# Antibody mutations against an ABM domain-containing protein

The target is an ABM domain-containing protein from Rhizobiaceae.

Target sequence: MPSSKSDEQHLIVEFKTSTRNRDRVNALLQEFVGPAREEEGCLYYNLYQRSDEPNTFFILDGWANEEAAARHGESANVKRVLEPLLPLLVSPPSIIVSSRISD

Starting Fv, with heavy (HC) and light (LC) chains each numbered sequentially: VH: QVQLVQSGAEVKKPGSSVKVSCKASGYTFTDGAIHWVRQAPGQGLEWIGVIEPEFSWTAYNQKFKGRATITADKSTSTAYMELSSLRSEDTAVYYCARNDIDDLEKNILLDVWGQGTLVTVSS VL: QIQLTQSPSSLSASVGDRVTITCSASSSVMIMYWYQQKPGKAPKAWIYKTSNLESGVPSRFSGSGSGTDYTLTISSLQPEDFATYYCQQVLRRPITFGGGTKVEIK

The predicted pose of the binder on its target:
């Protein structure tokens, strides 16, 4: 179903870890991707490692509307992955909500 | 003995800046992130930001972005927090606090705190 | 950001009373942290990851909760427990604290 541009919610999520924990964090973050892409309202869900600072990861994810994004954030899979993930980070993750302005 | 010792109290005028120091001892400085938290008189705790000193990575509460600058000097095991464009509502005790990055059981616990630095901003 | 609302903001209780402090989050957090602060002193780490007591914390303290609702309980209030207690979340930046609960003996 096509989404309305004005209803969409787009997220930029930053995760910062240490070199010691980097591989473990990468593995855990991968566990978000498959299940999230199968959720109703997921437009895209992509994991990135920052090229010039490999201890930094980004998830860029898009949702058809605010309800779909909220449902993802409260999902059992997100909670399951966050539990072992959070101790491996040097600070809590950051989430930036954005609007798509291009077509 | 893990310890954070802060610089002394400051009295400042509106529009000026303050720089508070936090000297760490008793642990390897780069194994701990240094957080800054303030407390206005009779009020609660407000997180300002954090520095991870190995790579000098910082993050700030958006409320203070543009006014707060957190730095660290690994050679002296000292973190700094500078707050510019001071207002009377910035009057508070400013704390530094450590998070032991290697303590995976406790996650992000502020396990050691400095004694606090009173910054008074008065016109 | 995630807001934490503590209740009550202050309370007065007798030595030996059971005291319960609540912390309600504006969205689900997975774990809660607690700090004790005495007048004129820096906060002290008190309870980590909801229910684990920091070293040196008396066993009369306990923590519990899940989702949005968390509690700190003192089973038998002692005079040295006079302090303000703060909850803290670390799920998302910015790190936020509750407004505090001041516990007075009387």
């Amino acid at each position: 179903m096509p989404s309305s541009k004005s209803d969409e919610q787009h997220l930029i999520v930053e995760f910062k870890t240490s070199t010691r924990n980097r591989d473990r964090v990468n593995a855990l973050l991968q566990e978000f991707v498959g299940p999230a892409r199968e959720e109703e309202g997921c437009l895209y869900y992509n994991l990135y490692q920052r090229s010039d600072e490999p201890n930094t990861f980004f998830i860029l994810d898009g949702w058809a509307n605010e309800e779909a994004a909220a449902r993802h954030g409260e999902s059992a899979n997100v909670k399951r992955v966050l539990e072992p993930l959070l101790p491996l980070l040097v600070s809590p993750p950051s989430i930036i909500v954005s609007s798509r302005i291009s077509d | 003995q893990v310890q954070l010792v802060q610089s002394g109290a400051e009295v400042k005028k509106p529009g000026s800046s303050v720089k508070v120091s936090c000297k760490a001892s008793g642990y390897t400085f780069t194994d701990g992130a240094i957080h800054w938290v303030r407390q206005a008189p009779g009020q609660g705790l407000e997180w300002i930001g954090v520095i991870e000193p190995e790579f000098s990575w910082t993050a700030y509460n958006q409320k203070f972005k543009g006014r707060a600058t957190i730095t660290a000097d690994k050679s002296t095991s000292t973190a700094y927090m500078e707050l510019s464009s001071l207002r009377s509502e910035d009057t508070a005790v400013y704390y530094c606090a450590r998070n032991d990055i290697d303590d995976l059981e406790k996650n992000i616990l502020l396990d050691v705190w400095g004694q606090g630095t009173l910054v008074t901003v008065s016109s | 950001q995630i807001q934490l609302t503590q209740s009550p903001s202050s309370l007065s209780a007798s030595v030996g009373d059971r005291v319960t402090i609540t912390c309600s989050a504006s969205s689900s957090v997975m774990i809660m942290y607690w700090y004790q602060q005495k007048p004129g002193k820096a906060p002290k780490a008190w309870i980590y990851k909801t229910s684990n007591l920091e070293s040196g914390v008396p066993s009369r303290f306990s923590g519990s909760g899940s989702g949005t609702d968390y509690t700190l309980t003192i089973s038998s209030l002692q005079p040295e427990d006079f302090a303000t207690y703060y909850c803290q979340q670390v799920l998302r930046r910015p790190i936020t604290f509750g407004g505090g609960t001041k516990v007075e003996i009387k």

All structures and outcomes here are computed predictions, untested by experiment.

## Step 1: LC V90→I

After LC V90→I, is the antibody predicted to bind more or less avidly?

Result: Apparently neither. This CDR-L3 valine only grazes target P92. The longer isoleucine also brushes target L86, but packs firmly against neither. Valine stays.

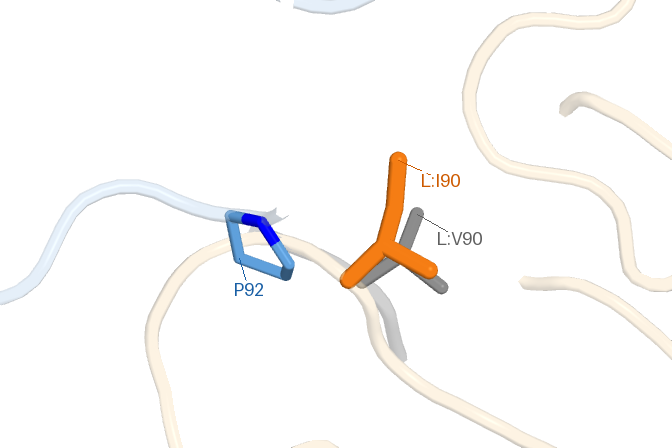
LC V90→I beside target P92, with the old side chain gray, the new one orange and the target blue. Only one of the repeated predictions is pictured each time, with dashes for its possible hydrogen bonds; the discussion ignores those that don't recur across predictions.

## Step 2: HC N107→M

True or false: with HC N107→M, predicted binding falls below the running best.

Result: False; it holds level. Either side chain rests against target L86 and P87 from CDR-H3, so extra hydrophobicity seems to add little. Asparagine stays.

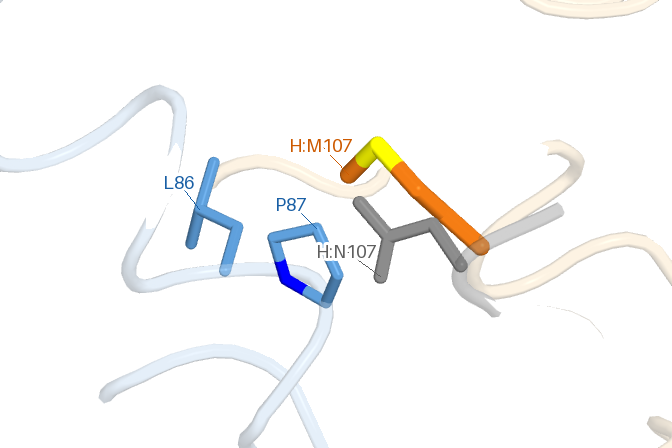
HC N107→M with target L86 and P87.

## Step 3: LC R92→F

With LC R92→F, would you expect a stronger or weaker binder?

Result: Neither; it is comparable. The ring keeps this CDR-L3 arginine's packing against target I95 and adds target P93, without evident benefit. Arginine stays.

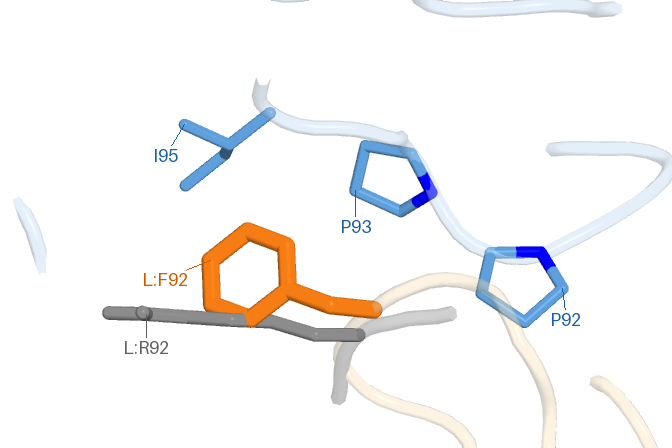
LC R92→F with target P92, P93 and I95.

## Step 4: LC M30→Y

Is LC M30→Y a help, a hindrance or neither for predicted binding?

Result: A hindrance. The CDR-L1 methionine lies against target helix residues K79, L82 and E83. A rigid ring may fit there less well than a flexible chain, but the tyrosine variant cannot be placed reliably enough to tell. Methionine stays.

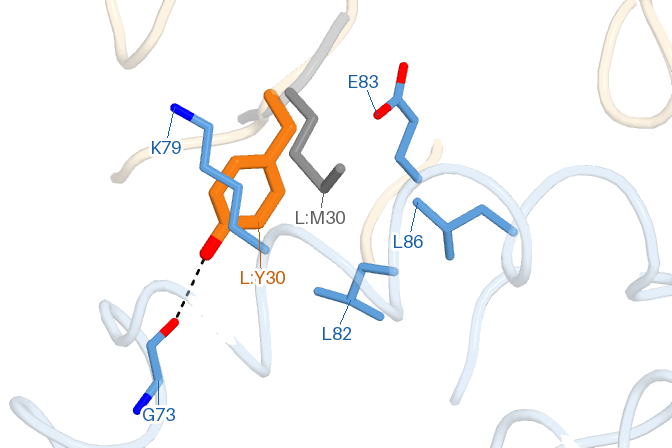
LC M30→Y with target K79, L82 and E83.

## Step 5: HC F55→E

Is the modelled binder worse than the running best after HC F55→E?

Result: No, it is predicted to bind far better. In CDR-H2, phenylalanine only skims target T19 and N55. Glutamate forms a salt bridge with target K16 and a hydrogen bond to target N55. These polar pairings plausibly outweigh the nearby negative charge of target E53 and the lost packing of HC I101 against target V90. This becomes the running best.

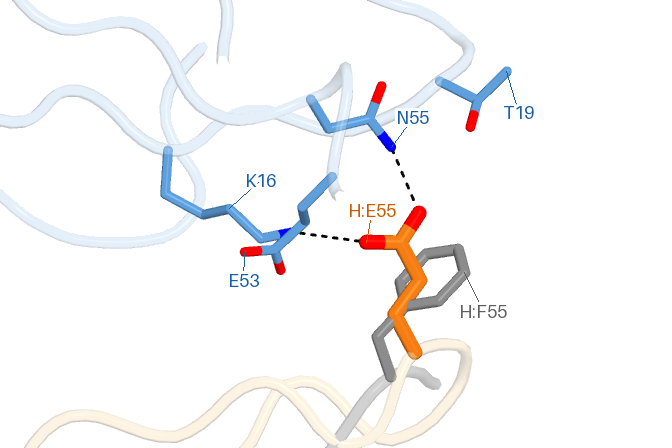
HC F55→E with target K16, T19, E53 and N55.

## Step 6: LC I31→Y

After LC I31→Y, is modelled binding more or less avid?

Result: It looks unchanged. This CDR-L1 isoleucine has no lasting target contact, whereas tyrosine touches and hydrogen-bonds to target E83. LC M30 loses its packing against target K79, perhaps offsetting that gain. Isoleucine stays.

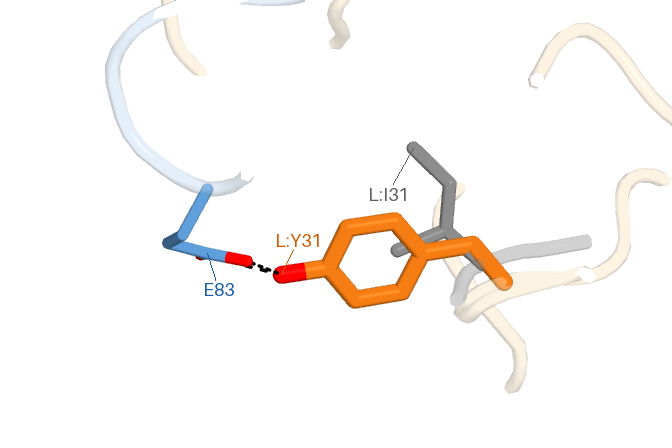
LC I31→Y with target E83.

## Step 7: LC R93→T

True or false: with LC R93→T, predicted binding no longer matches the running best.

Result: True; it is weaker. Threonine keeps this CDR-L3 arginine's hydrogen bonds to the target backbone at P92 and P93. It loses the salt bridge with target E14 and the hydrogen bond to target S91, probably for lack of reach. The bridge from HC E55 to target K16 also goes. Arginine stays.

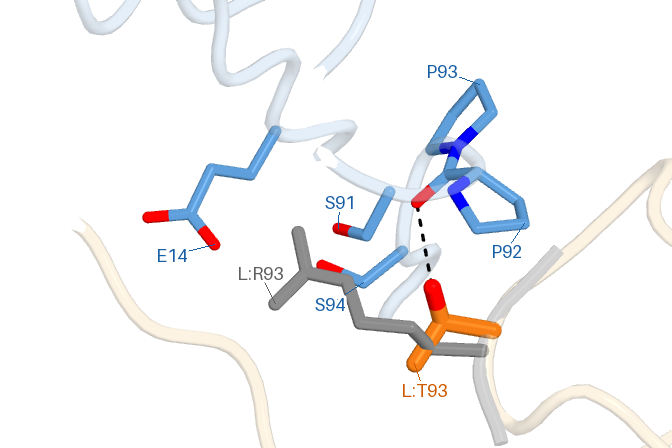
LC R93→T with target E14, S91, P92 and P93.

## Step 8: HC D31→P

Would you expect HC D31→P to give a stronger or weaker binder?

Result: Neither. Aspartate and proline both lack steady target contact from this CDR-H1 site. Elsewhere, HC I101 regains packing against target V90 while HC L104 loses it at target P87. Aspartate stays.

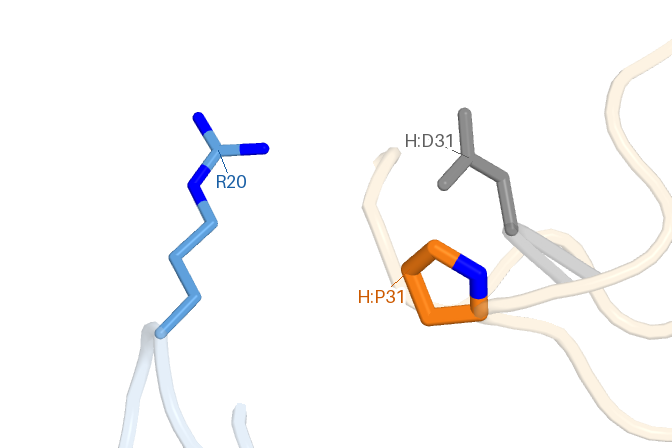
HC D31→P with target R20.

## Step 9: HC W57→I

What is your verdict on HC W57→I for predicted binding: help, hindrance or neither?

Result: A large help. In CDR-H2, tryptophan lies against target K16, V90 and S91, whereas isoleucine meets target S18 and V90. HC V50 now reaches target V90 too. HC E55 trades its bridge with target K16 for hydrogen bonds to the side chain and backbone of target T19, and escapes the like charge of target E53. The smaller residue seemingly lets the loop settle better. This becomes the running best.

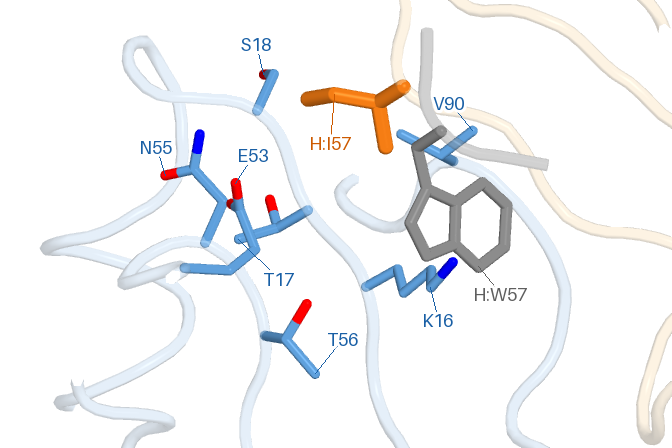
HC W57→I with target K16, S18, E53 and V90.

## Step 10: HC I101→V

Is predicted binding worse after HC I101→V?

Result: No, about the same. Both CDR-H3 residues merely brush target R20, so trimming a carbon removes little. Isoleucine stays.

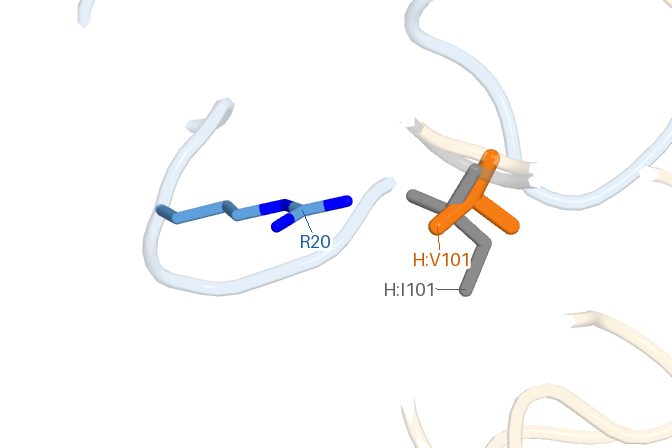
HC I101→V with target R20.

## Step 11: HC E55→D

Is HC E55→D expected to strengthen binding?

Result: No, it is probably neutral. The shorter acid preserves the hydrogen bonding to target T19, though not to target N55. Meanwhile, HC T30 and D31 gain polar contacts with target R20. Either acid appears to suit the site. Glutamate stays.

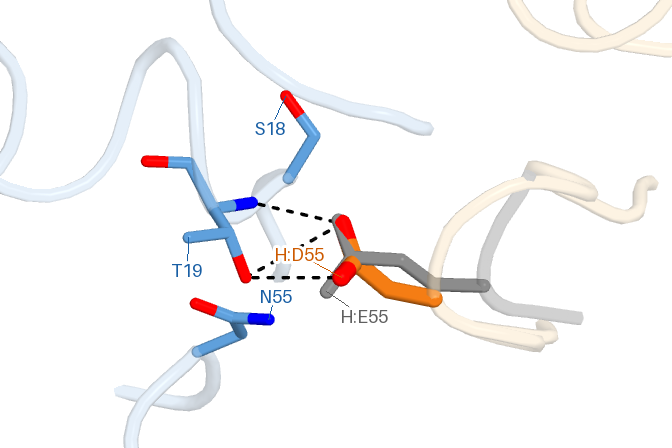
HC E55→D with target S18, T19 and N55.

## Step 12: HC I108→P

After HC I108→P, is predicted binding more or less avid?

Result: Apparently neither. Proline gives up this CDR-H3 isoleucine's packing against target S91 and P92. New links may compensate: HC D31 pairs with target R20, and HC N107 hydrogen-bonds to the backbone of target P87. Isoleucine stays.

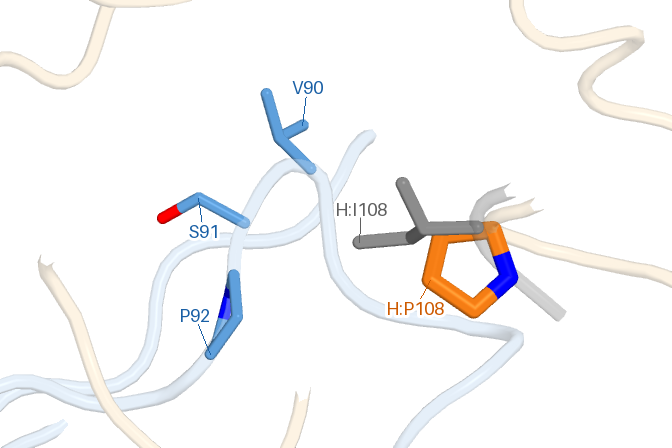
HC I108→P with target V90, S91 and P92.

## Step 13: LC L91→E

True or false: LC L91→E is predicted to bind less well than the running best.

Result: False; it does about as well. Both CDR-L3 residues only skim target L82, L86, P92 and P93, perhaps too loosely for the charge to matter. Leucine stays.

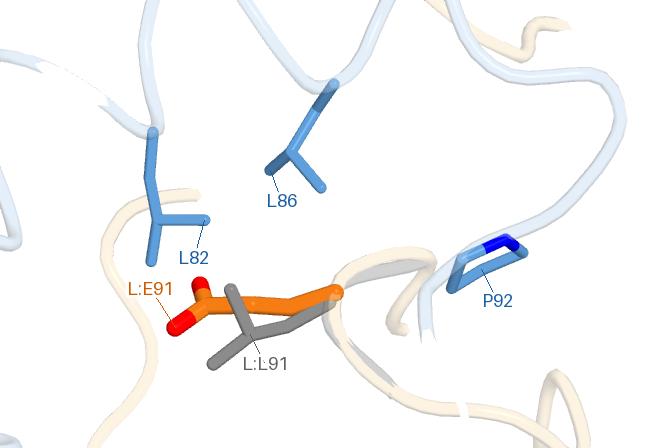
LC L91→E with target L82, L86 and P92.

## Step 14: LC R92→I

With LC R92→I, would you call the modelled binder stronger or weaker?

Result: Neither. Isoleucine leans on target I95, as arginine and phenylalanine do, suggesting that this site needs no positive charge. Arginine stays.

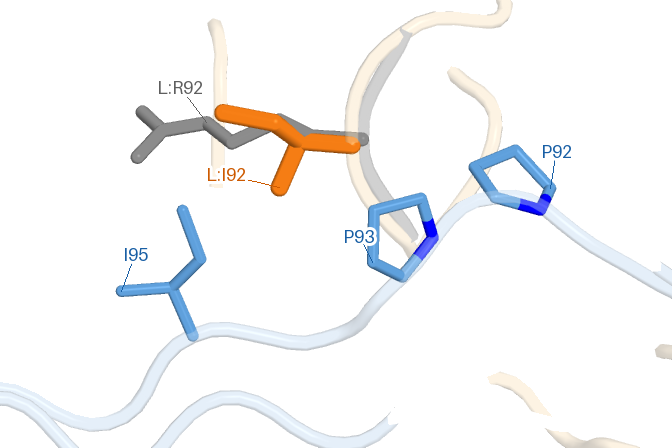
LC R92→I with target P92, P93 and I95.

## Step 15: HC V50→Y

Does HC V50→Y help predicted binding, hinder it or do neither?

Result: It hinders it greatly. This CDR-H2 valine sits against target V90. Tyrosine keeps that contact, hydrogen-bonds to the same residue's backbone and reaches target S91, but HC I57 loses its packing against target S18. The bulky ring may unseat the loop, though the contacts alone do not explain so large a drop. Valine stays.

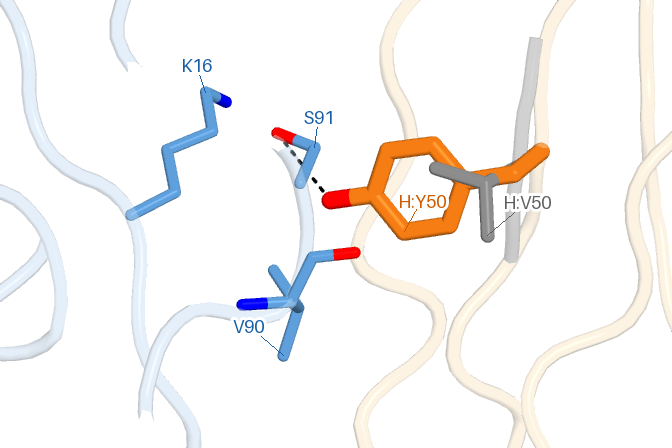
HC V50→Y with target K16, V90 and S91.

## Step 16: HC D102→L

Is the modelled binder worse than the running best after HC D102→L?

Result: No, about the same. Leucine forfeits this CDR-H3 aspartate's salt bridge with target R20, but HC D31 forms one instead, possibly covering the loss. Aspartate stays.

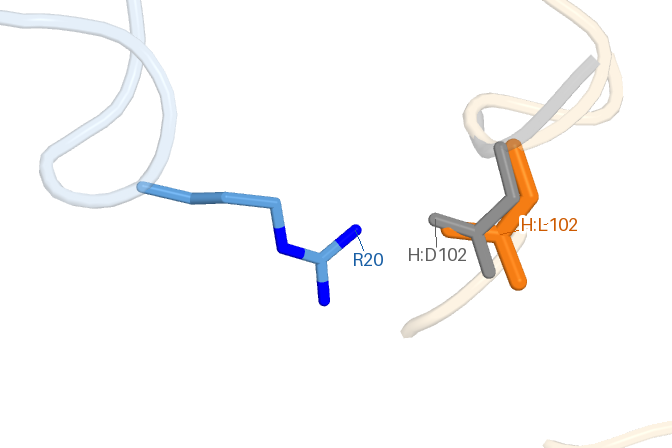
HC D102→L with target R20.

## Step 17: LC R93→F

Is LC R93→F expected to strengthen binding?

Result: No, it is predicted to weaken it greatly. Phenylalanine retains the backbone pairing with target P93 and packing against target S94. Its nonpolar ring cannot replace arginine's bonds to target E14, S91 and the P92 backbone. Arginine stays.

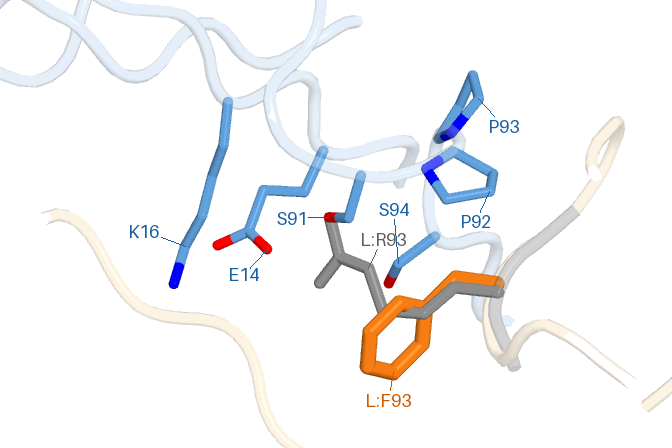
LC R93→F with target E14 and S91 through S94.

## Step 18: LC R93→E

After LC R93→E, is modelled binding more or less avid?

Result: It looks unchanged, despite the reversed charge. Glutamate loses the bonds to target E14 and the P92 backbone but keeps the hydrogen bond to target S91. Threonine and phenylalanine both lack that bond and both fare worse, suggesting that it matters more than the salt bridge. Arginine stays.

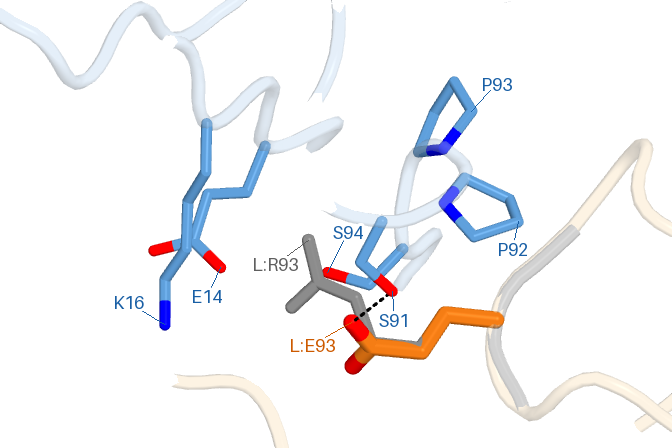
LC R93→E with target E14 and S91 through S94.

## HC F55→E + HC W57→I

The best design overall carries these two mutations. It has a confidently modelled interface and is predicted to bind far better than the start.

Final sequence: VH: QVQLVQSGAEVKKPGSSVKVSCKASGYTFTDGAIHWVRQAPGQGLEWIGVIEPEESITAYNQKFKGRATITADKSTSTAYMELSSLRSEDTAVYYCARNDIDDLEKNILLDVWGQGTLVTVSS VL: QIQLTQSPSSLSASVGDRVTITCSASSSVMIMYWYQQKPGKAPKAWIYKTSNLESGVPSRFSGSGSGTDYTLTISSLQPEDFATYYCQQVLRRPITFGGGTKVEIK

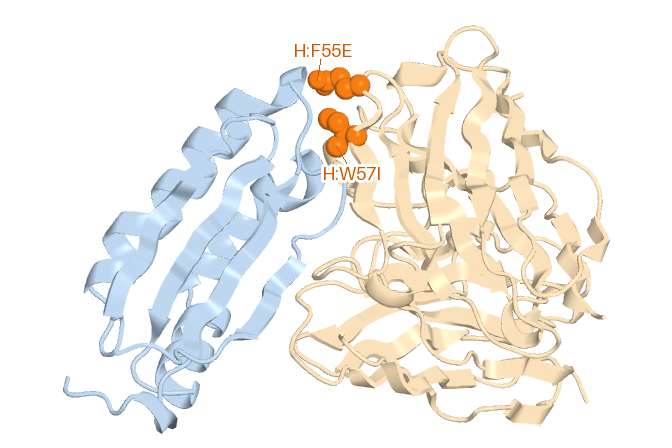
The final complex, with the target pale blue, the binder pale orange and HC F55→E + HC W57→I as orange spheres.

## What the target wants

In CDR-H2, the predictions favor an acid at HC 55, hydrogen-bonding to target T19, and compact hydrophobic residues, HC V50 and I57, against target V90. At LC 93, they favor a long polar side chain that reaches target S91, with either charge. Along the target helix, they prefer flexible methionine at LC 30.

CDR-H3 adds contacts with target R20, L86 to L88, S91 and P92, but tolerates each single mutation tried, as does LC 92. The predictions argue against shortening LC 93 to threonine, and against the aromatic residues tried at HC 50, 55 and 57 and LC 30 and 93, even where a ring adds contacts.